# Nanobody design against a Helicobacter RelE/ParE family toxin

The target is a type II toxin-antitoxin system RelE/ParE family toxin from Helicobacter.

Target sequence: MYKVEVTNKASKELDKIIESNPGRGRQIEILLYETLPNTPNPFALPNAKKLKSEENKYRWRVGNYRVIGEVYNNILTIEIIKIANRKDAY

Starting nanobody, numbered sequentially: QLQLVESGGGLVQAGGSMRLSCAASGTLSIFQIGWHRQAPGKQRELVAKIRLGGPKYDDSVKGRFTISRDNTKNTVYLQMNSLKVEDTAVYYCAALVEDPDWDTYWGQGTQVTVSS

Predicted complex (target, then binder):
Amino acid sequence: MYKVEVTNKASKELDKIIESNPGRGRQIEILLYETLPNTPNPFALPNAKKLKSEENKYRWRVGNYRVIGEVYNNILTIEIIKIANRKDAY
Amino acid sequence: QLQLVESGGGLVQAGGSMRLSCAASGTLSIFQIGWHRQAPGKQRELVAKIRLGGPKYDDSVKGRFTISRDNTKNTVYLQMNSLKVEDTAVYYCAALVEDPDWDTYWGQGTQVTVSS
């Protein structure tokens, strides 16, 4: 099981999403605080993808949004570093 | 429908502490609940809120204020420590409700006055 941490930047991005699109914001909150920490292999989820240009980074898709995390396997931690619309995520 | 009733405001000296309460009544699912404040002549600003991921604070109150929720009483608290004169404002409880409309419900407000 991986611990999920959210950077201040990503937390502020989520706040803005909740303001403009609270339904998607809720789905992202569930991903961060229920789905990822309770899935034995969160990188095998159907909405997960490893970022080919970045070592140890994954993204999870929620509608038009992308949740990007850095993976620290030595401490079993996913650090969410960016939450953005797909146009702005990469 | 949802009704929010704030209590606990009043006058306190700078450096002091105060606890606000917000009692929520109704059957609607609350997605996010928290506190905003409005000083005279200023815009209403976020103070603290709580949702699935836990509490979040405006930078101006971090380390001094603590938001908590008692789900058994359907009540949210704001513990305010190390109060400053600039914390003087009307404090409003606000809840964002999970429904098709995603409405925000507001309380009537409670005055907090911090004297030097």

All structures and outcomes here come from computed predictions, not measurements.

## 1. F31Y/K56R/W102F/T104S

The F31Y/K56R/W102F/T104S variant's predicted grip is far looser than that of the template (the best design so far, here the starting nanobody). In the template, F31 lies against target I18, R26 and E29, and W102 against target P22, G23 and R26. Altering these rings may spoil the fit, but the variant cannot be placed reliably.

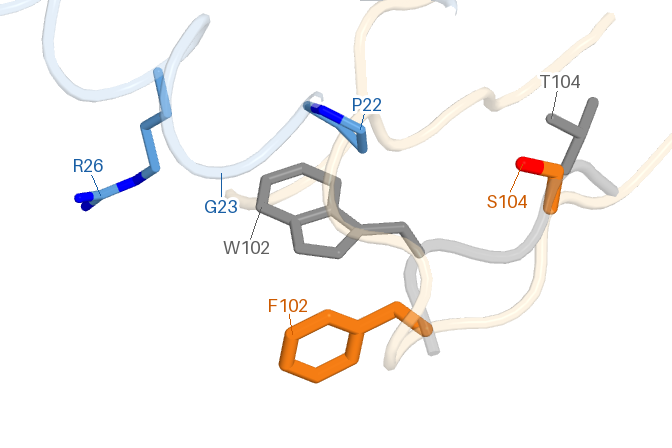
W102F/T104S overlaid on the template pose, with old side chains gray, new ones orange and target P22, G23 and R26 blue. Only one of the repeated predictions is pictured each time, with dashes for its possible hydrogen bonds; the text follows the consensus of the predictions, so the two can differ.

## 2. F31T/Q32L/G53D/K56G

Judged against the template, F31T/Q32L/G53D/K56G confers greatly diminished predicted binding. No dependable complex emerges. Threonine lacks the ring that F31 packs with, and glycine cannot reproduce K56's hydrogen bond to target S11 or its salt bridge to target D15.

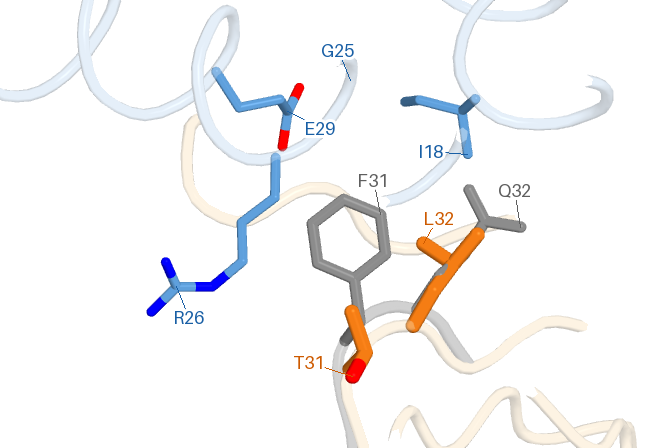
F31T/Q32L overlaid on the template pose, with target I18, R26 and E29.

## 3. K49E/R51S/L52F/G53D

Built from the template, K49E/R51S/L52F/G53D is predicted to be much the weaker binder. In the template's CDR2, K49 pairs with target D15, and R51 with target D15 and E29. The new geometry is uncertain, but removing positive charges and adding negative ones probably clashes with this acidic surface.

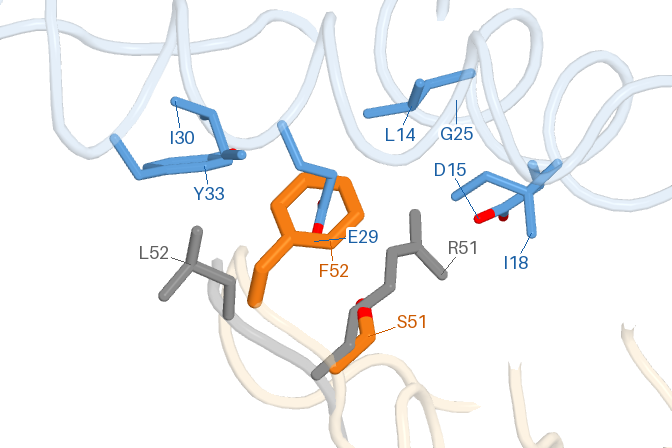
R51S/L52F overlaid on the template pose, with target D15, E29 and Y33.

## 4. E98L

The E98L variant's modelled grip is far looser than before. Binder E98, in CDR3, rests against target R26 and forms a salt bridge with it. With uncharged leucine the nanobody has no convincing placement, suggesting that this charge pair anchors the loop.

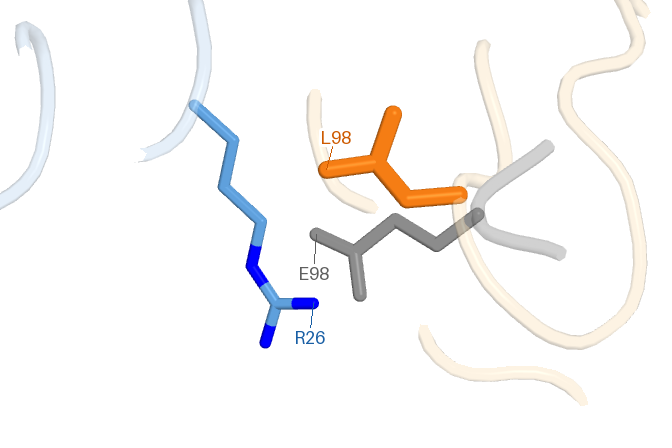
E98L with target R26.

## 5. L28G/G53S/P55T/K56R

Relative to the template, L28G/G53S/P55T/K56R confers diminished predicted binding. Binder S53 gains hydrogen bonding to target E29 and R56 keeps the salt bridge to target D15, while L52 loses touch with target I30. Binder positions 28 and 55 make no lasting contact, and the interface does not clearly explain the decline.

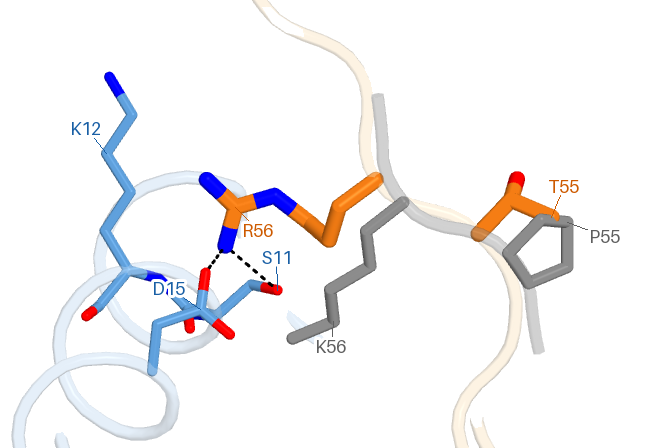
P55T/K56R with target S11, K12 and D15.

## 6. K56R

Built from the template, K56R is predicted to be neither stronger nor weaker. Arginine preserves this CDR2 salt bridge to target D15 and trades the hydrogen bond to target S11 for packing. Binder L52 again loses target I30. Either positive side chain appears to serve.

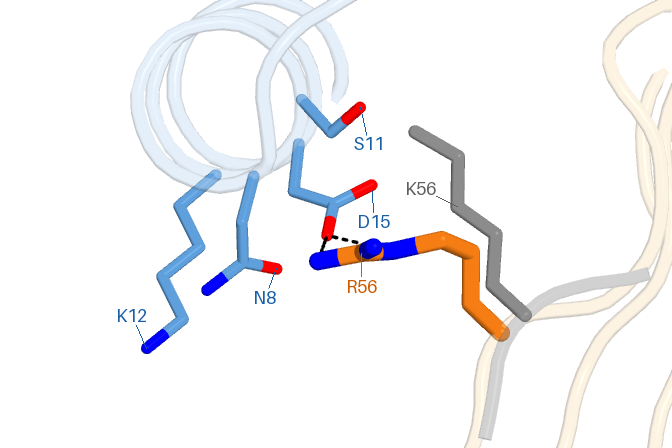
K56R with target N8, S11, K12 and D15.

## 7. L52I

The L52I variant's computed grip is about as tight as before. Binder L52 has a backbone hydrogen bond to target E29 and nestles against target E29, I30, Y33 and E34. Isoleucine retains only the Y33 contact, so leucine's wider packing seems to add little.

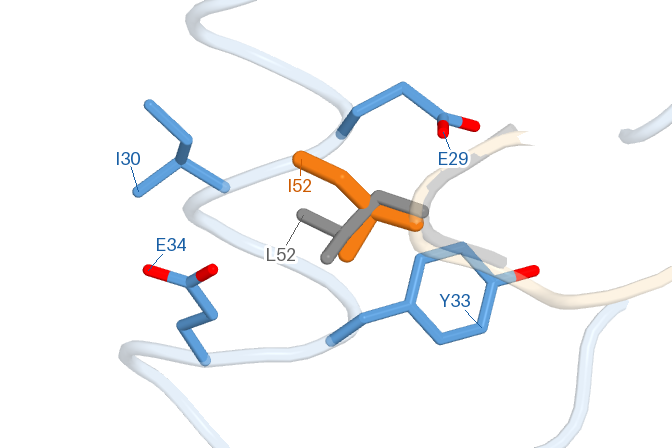
L52I with target E29, I30, Y33 and E34.

## 8. Q32E/L52I/P55T/K56R

Judged against the template, Q32E/L52I/P55T/K56R confers diminished predicted binding, and its position on the target is uncertain. L52I and K56R are each neutral alone. The cost may come from combining them, from placing a charge at binder position 32 near hydrophobic target I18, or from losing the rigidity of binder P55.

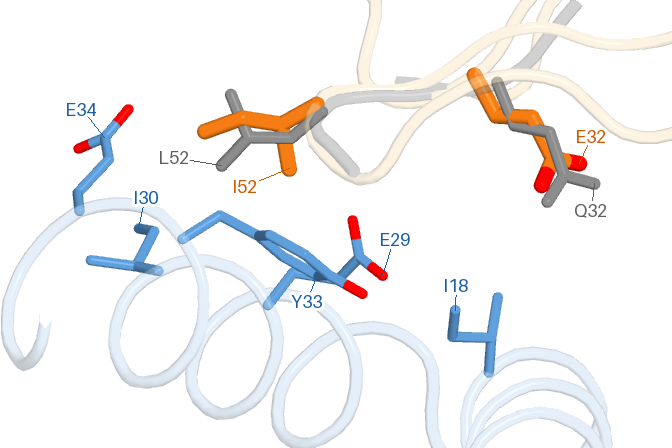
Q32E/L52I with target I18, E29 and Y33.

## 9. D103N

Built from the template, D103N is predicted to be much the stronger binder. Neither side chain at this CDR3 position touches the target consistently, so contacts do not explain the gain. Removing a negative charge may improve the loop's shape or the long-range electrostatics. This variant becomes the template.

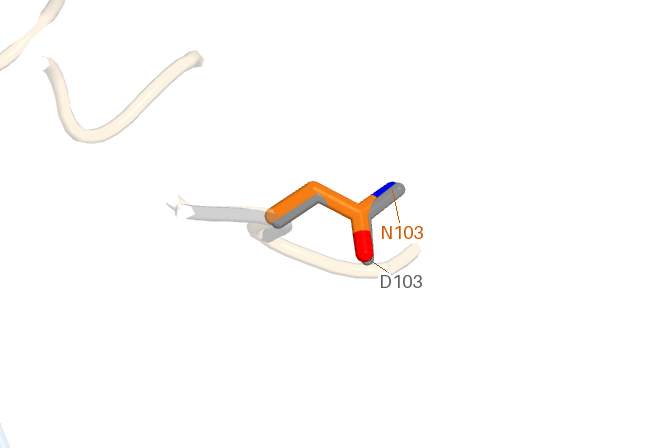
D103N, with no target residue near enough to show.

## 10. F31H/L52Q/K56R/D101N

The F31H/L52Q/K56R/D101N variant's predicted grip is tighter than before. Binder H31 gives up packing on target R26 but hydrogen bonds to target E29. Q52 replaces much of leucine's packing with hydrogen bonds to target R26 and E34, still touching Y33. Binder R51 shifts from target I18 and E29 to L14 and the S11 backbone.

Binder R56 keeps the bridge to target D15, and N101 makes no stable contact. Polar side chains plausibly suit this charged helical surface, although the mutations cannot be credited separately. All are carried forward as the new template.

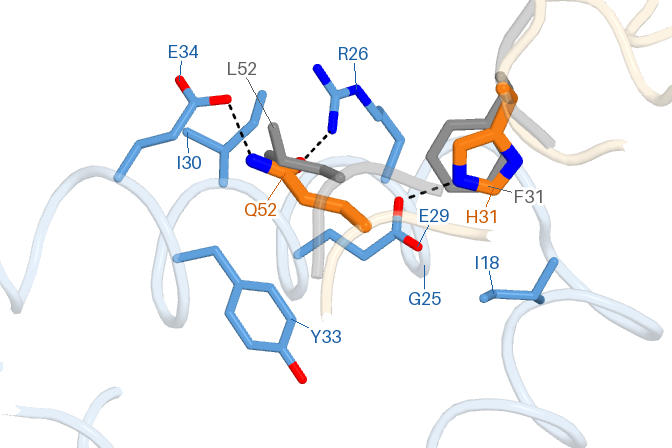
F31H/L52Q with target I18, R26, E29, Y33 and E34.

## 11. R51S/Q52N/G53L/L96I

Compared with the new template, R51S/Q52N/G53L/L96I confers greatly diminished predicted binding, with no trustworthy structure. Serine cannot replace R51's salt bridge to target D15, and asparagine may be too short to reach target R26 and E34 as Q52 does.

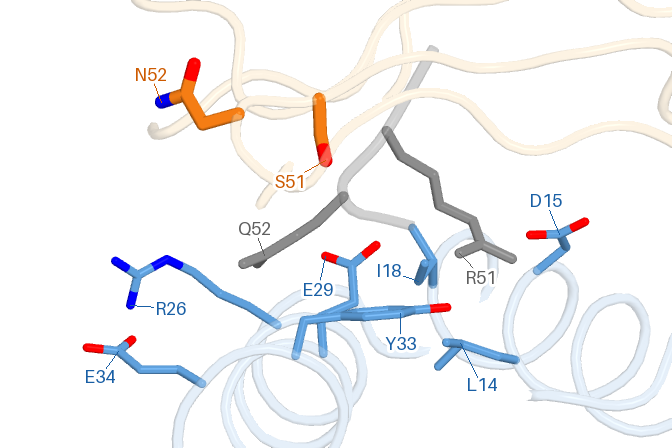
R51S/Q52N with target L14, D15, R26 and E34.

## 12. H31K/Q52N/G53S/W102V

Built from the template, H31K/Q52N/G53S/W102V is expected to be much the weaker binder. Its contacts are unresolved. Valine probably cannot cover target P22, G23 and R26 as tryptophan does, and the hydrogen bonds from binder H31 and Q52 are also at risk.

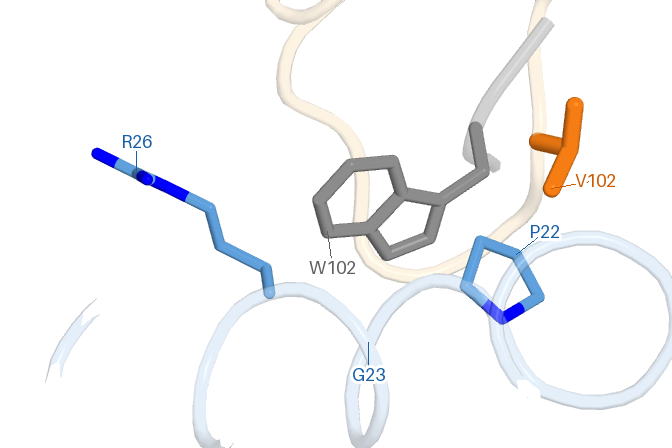
W102V overlaid on the template pose, with target P22, G23 and R26.

## 13. H31F/K49R/R51N/G53A

The H31F/K49R/R51N/G53A variant's modelled grip is far looser than before, and it settles into no clear orientation. Phenylalanine cannot supply H31's hydrogen bond to target E29, and asparagine lacks the charge that R51 offers target D15. Either loss could contribute.

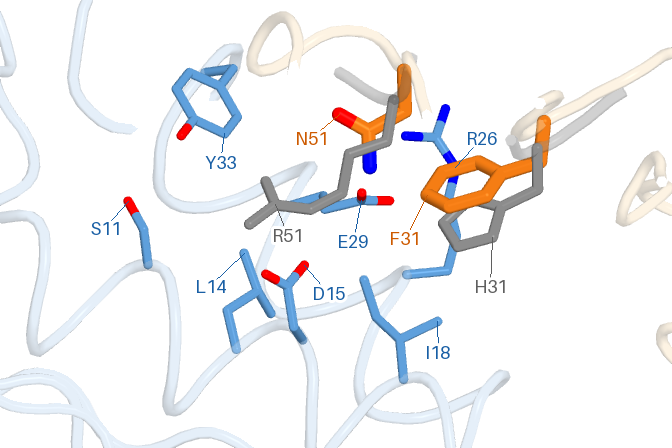
H31F/R51N overlaid on the template pose, with target D15, I18 and E29.

## 14. Q52I

Judged against the template, Q52I confers diminished predicted binding. Isoleucine leans on target E29 and Y33 but forfeits the hydrogen bonds to target R26 and E34. Binder H31 stops packing on target E29, while binder D59 gains a salt bridge to target K12. Since isoleucine and leucine fare alike in variant 7, glutamine's advantage probably lies in its polar tip.

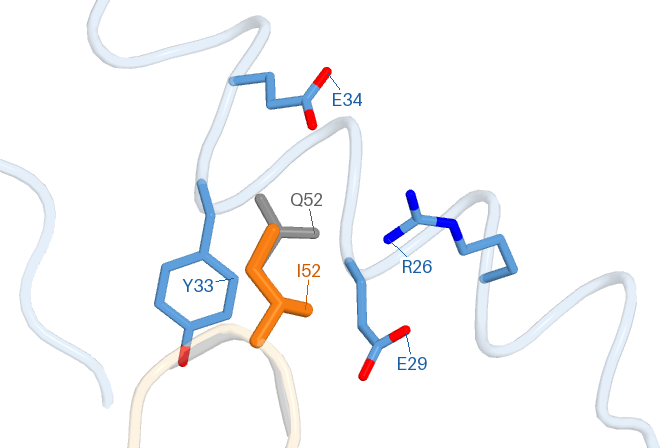
Q52I with target R26, E29, Y33 and E34.

## 15. K49N

Built from the template, K49N is predicted to be much the weaker binder. Short, neutral asparagine loses the salt bridge to target D15 and finds no other partner. Binder D59 and H31 change contacts just as in variant 14, so the lost bridge is the likeliest cause of this larger drop.

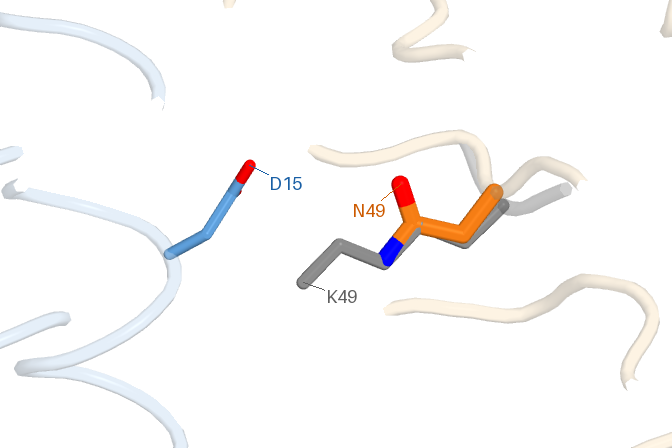
K49N with target D15.

## 16. K49P/G53Y/R56N/W102F

The K49P/G53Y/R56N/W102F variant's computed grip is far looser than before. It removes the charges that binder K49 and R56 direct at target D15, and proline may distort the backbone. Without a reliable structure, the effects of the aromatic mutations remain unclear.

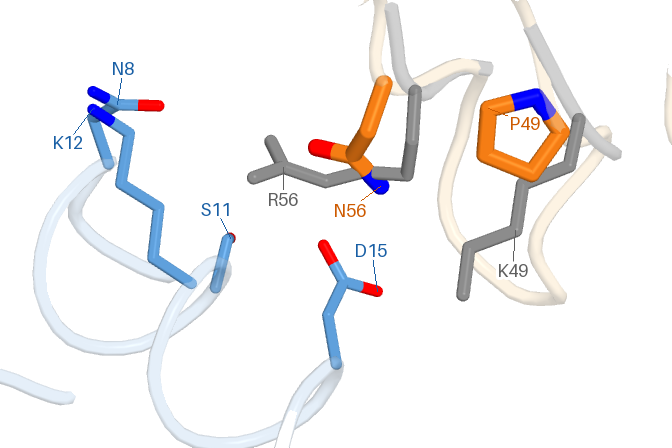
K49P/R56N overlaid on the template pose, with target S11, K12 and D15.

## 17. H31Y/Q52S/W102F/T104S

Relative to the template, H31Y/Q52S/W102F/T104S confers greatly diminished predicted binding and leaves the docking uncertain. Serine probably cannot span target R26 and E34, tyrosine may crowd the site H31 occupies, and phenylalanine offers target P22, G23 and R26 less surface than tryptophan.

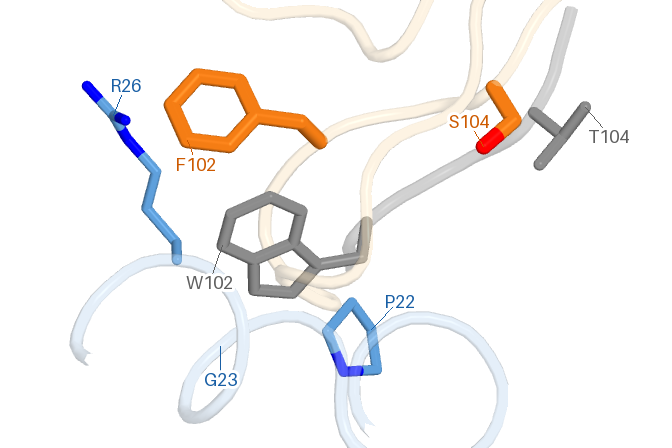
W102F/T104S overlaid on the template pose, with target P22, G23 and R26.

## 18. R51K/R56S/L96R/W102F

Built from the template, R51K/R56S/L96R/W102F is expected to be much the weaker binder, with no well-defined complex. R56S removes a charged partner of target D15, and W102F shrinks the CDR3 ring. L96R adds a long, charged side chain where leucine only grazes target I18 and P22, which may also hurt.

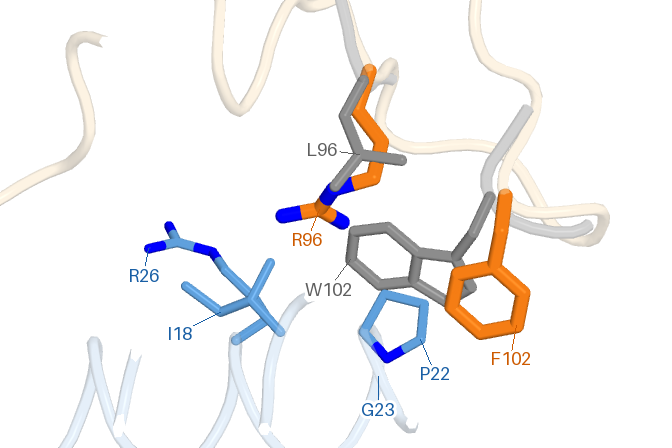
L96R/W102F overlaid on the template pose, with target I18, P22, G23 and R26.

## 19. L28G/H31L/Q52L/G53S

The L28G/H31L/Q52L/G53S variant's predicted grip is looser than before. The new leucines offer packing in place of the hydrogen bonds from H31 and Q52. Binder S53 hydrogen bonds to target E29 and R51 swings back to target I18 and E29, but K49 loses its bridge to target D15. The losses appear to outweigh the gains.

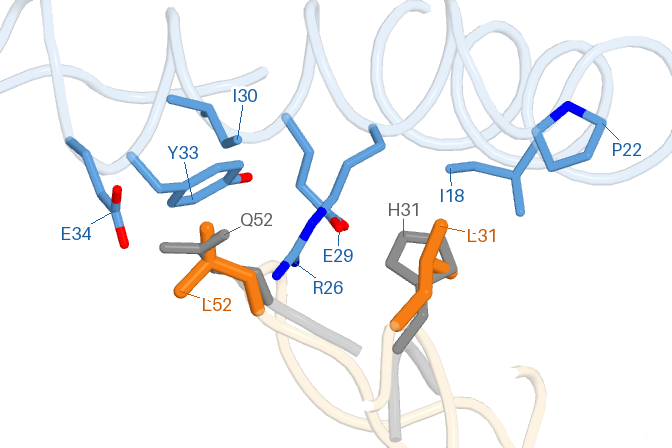
H31L/Q52L with target I18, R26, E29, Y33 and E34.

## What the target wants from a binder

The best design is variant 10, which carries F31H/L52Q/K56R/D101N/D103N and is predicted to bind far better than the starting nanobody, with a confidently modelled interface.

Final sequence: QLQLVESGGGLVQAGGSMRLSCAASGTLSIHQIGWHRQAPGKQRELVAKIRQGGPRYDDSVKGRFTISRDNTKNTVYLQMNSLKVEDTAVYYCAALVEDPNWNTYWGQGTQVTVSS

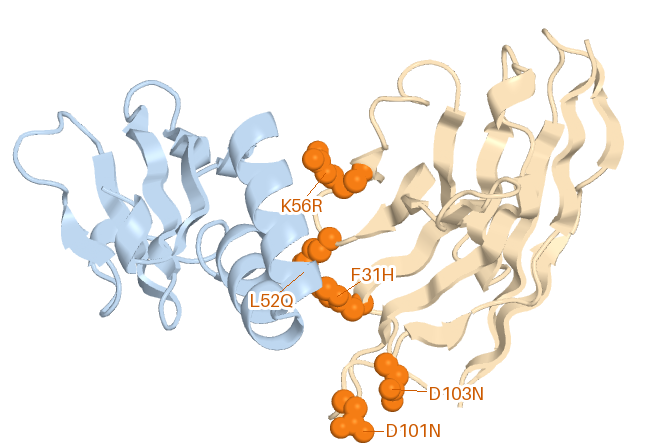
The final complex, with the target pale blue, the binder pale orange and side chains that differ from the start as orange spheres.

The predictions favor positive side chains at binder positions 49, 51 and 56 around target D15, with lysine or arginine serving at 56, and an acidic residue at binder position 98 facing target R26. Single mutations support K49 and E98 most directly.

They also favor a long polar side chain at binder position 52, where glutamine reaches target R26 and E34. Binder H31 combines packing on target I18 with a hydrogen bond to target E29, and the broad ring of W102 covers target P22, G23 and R26, though neither position is tested alone. Away from the contacts, asparagine is strongly preferred to aspartate at binder position 103.

The predictions argue against removing the charges that face target D15 and R26, or exchanging binder Q52 for a hydrophobic residue. Shrinking binder W102 and replacing binder G53 also look risky, but that evidence comes only from combined mutations.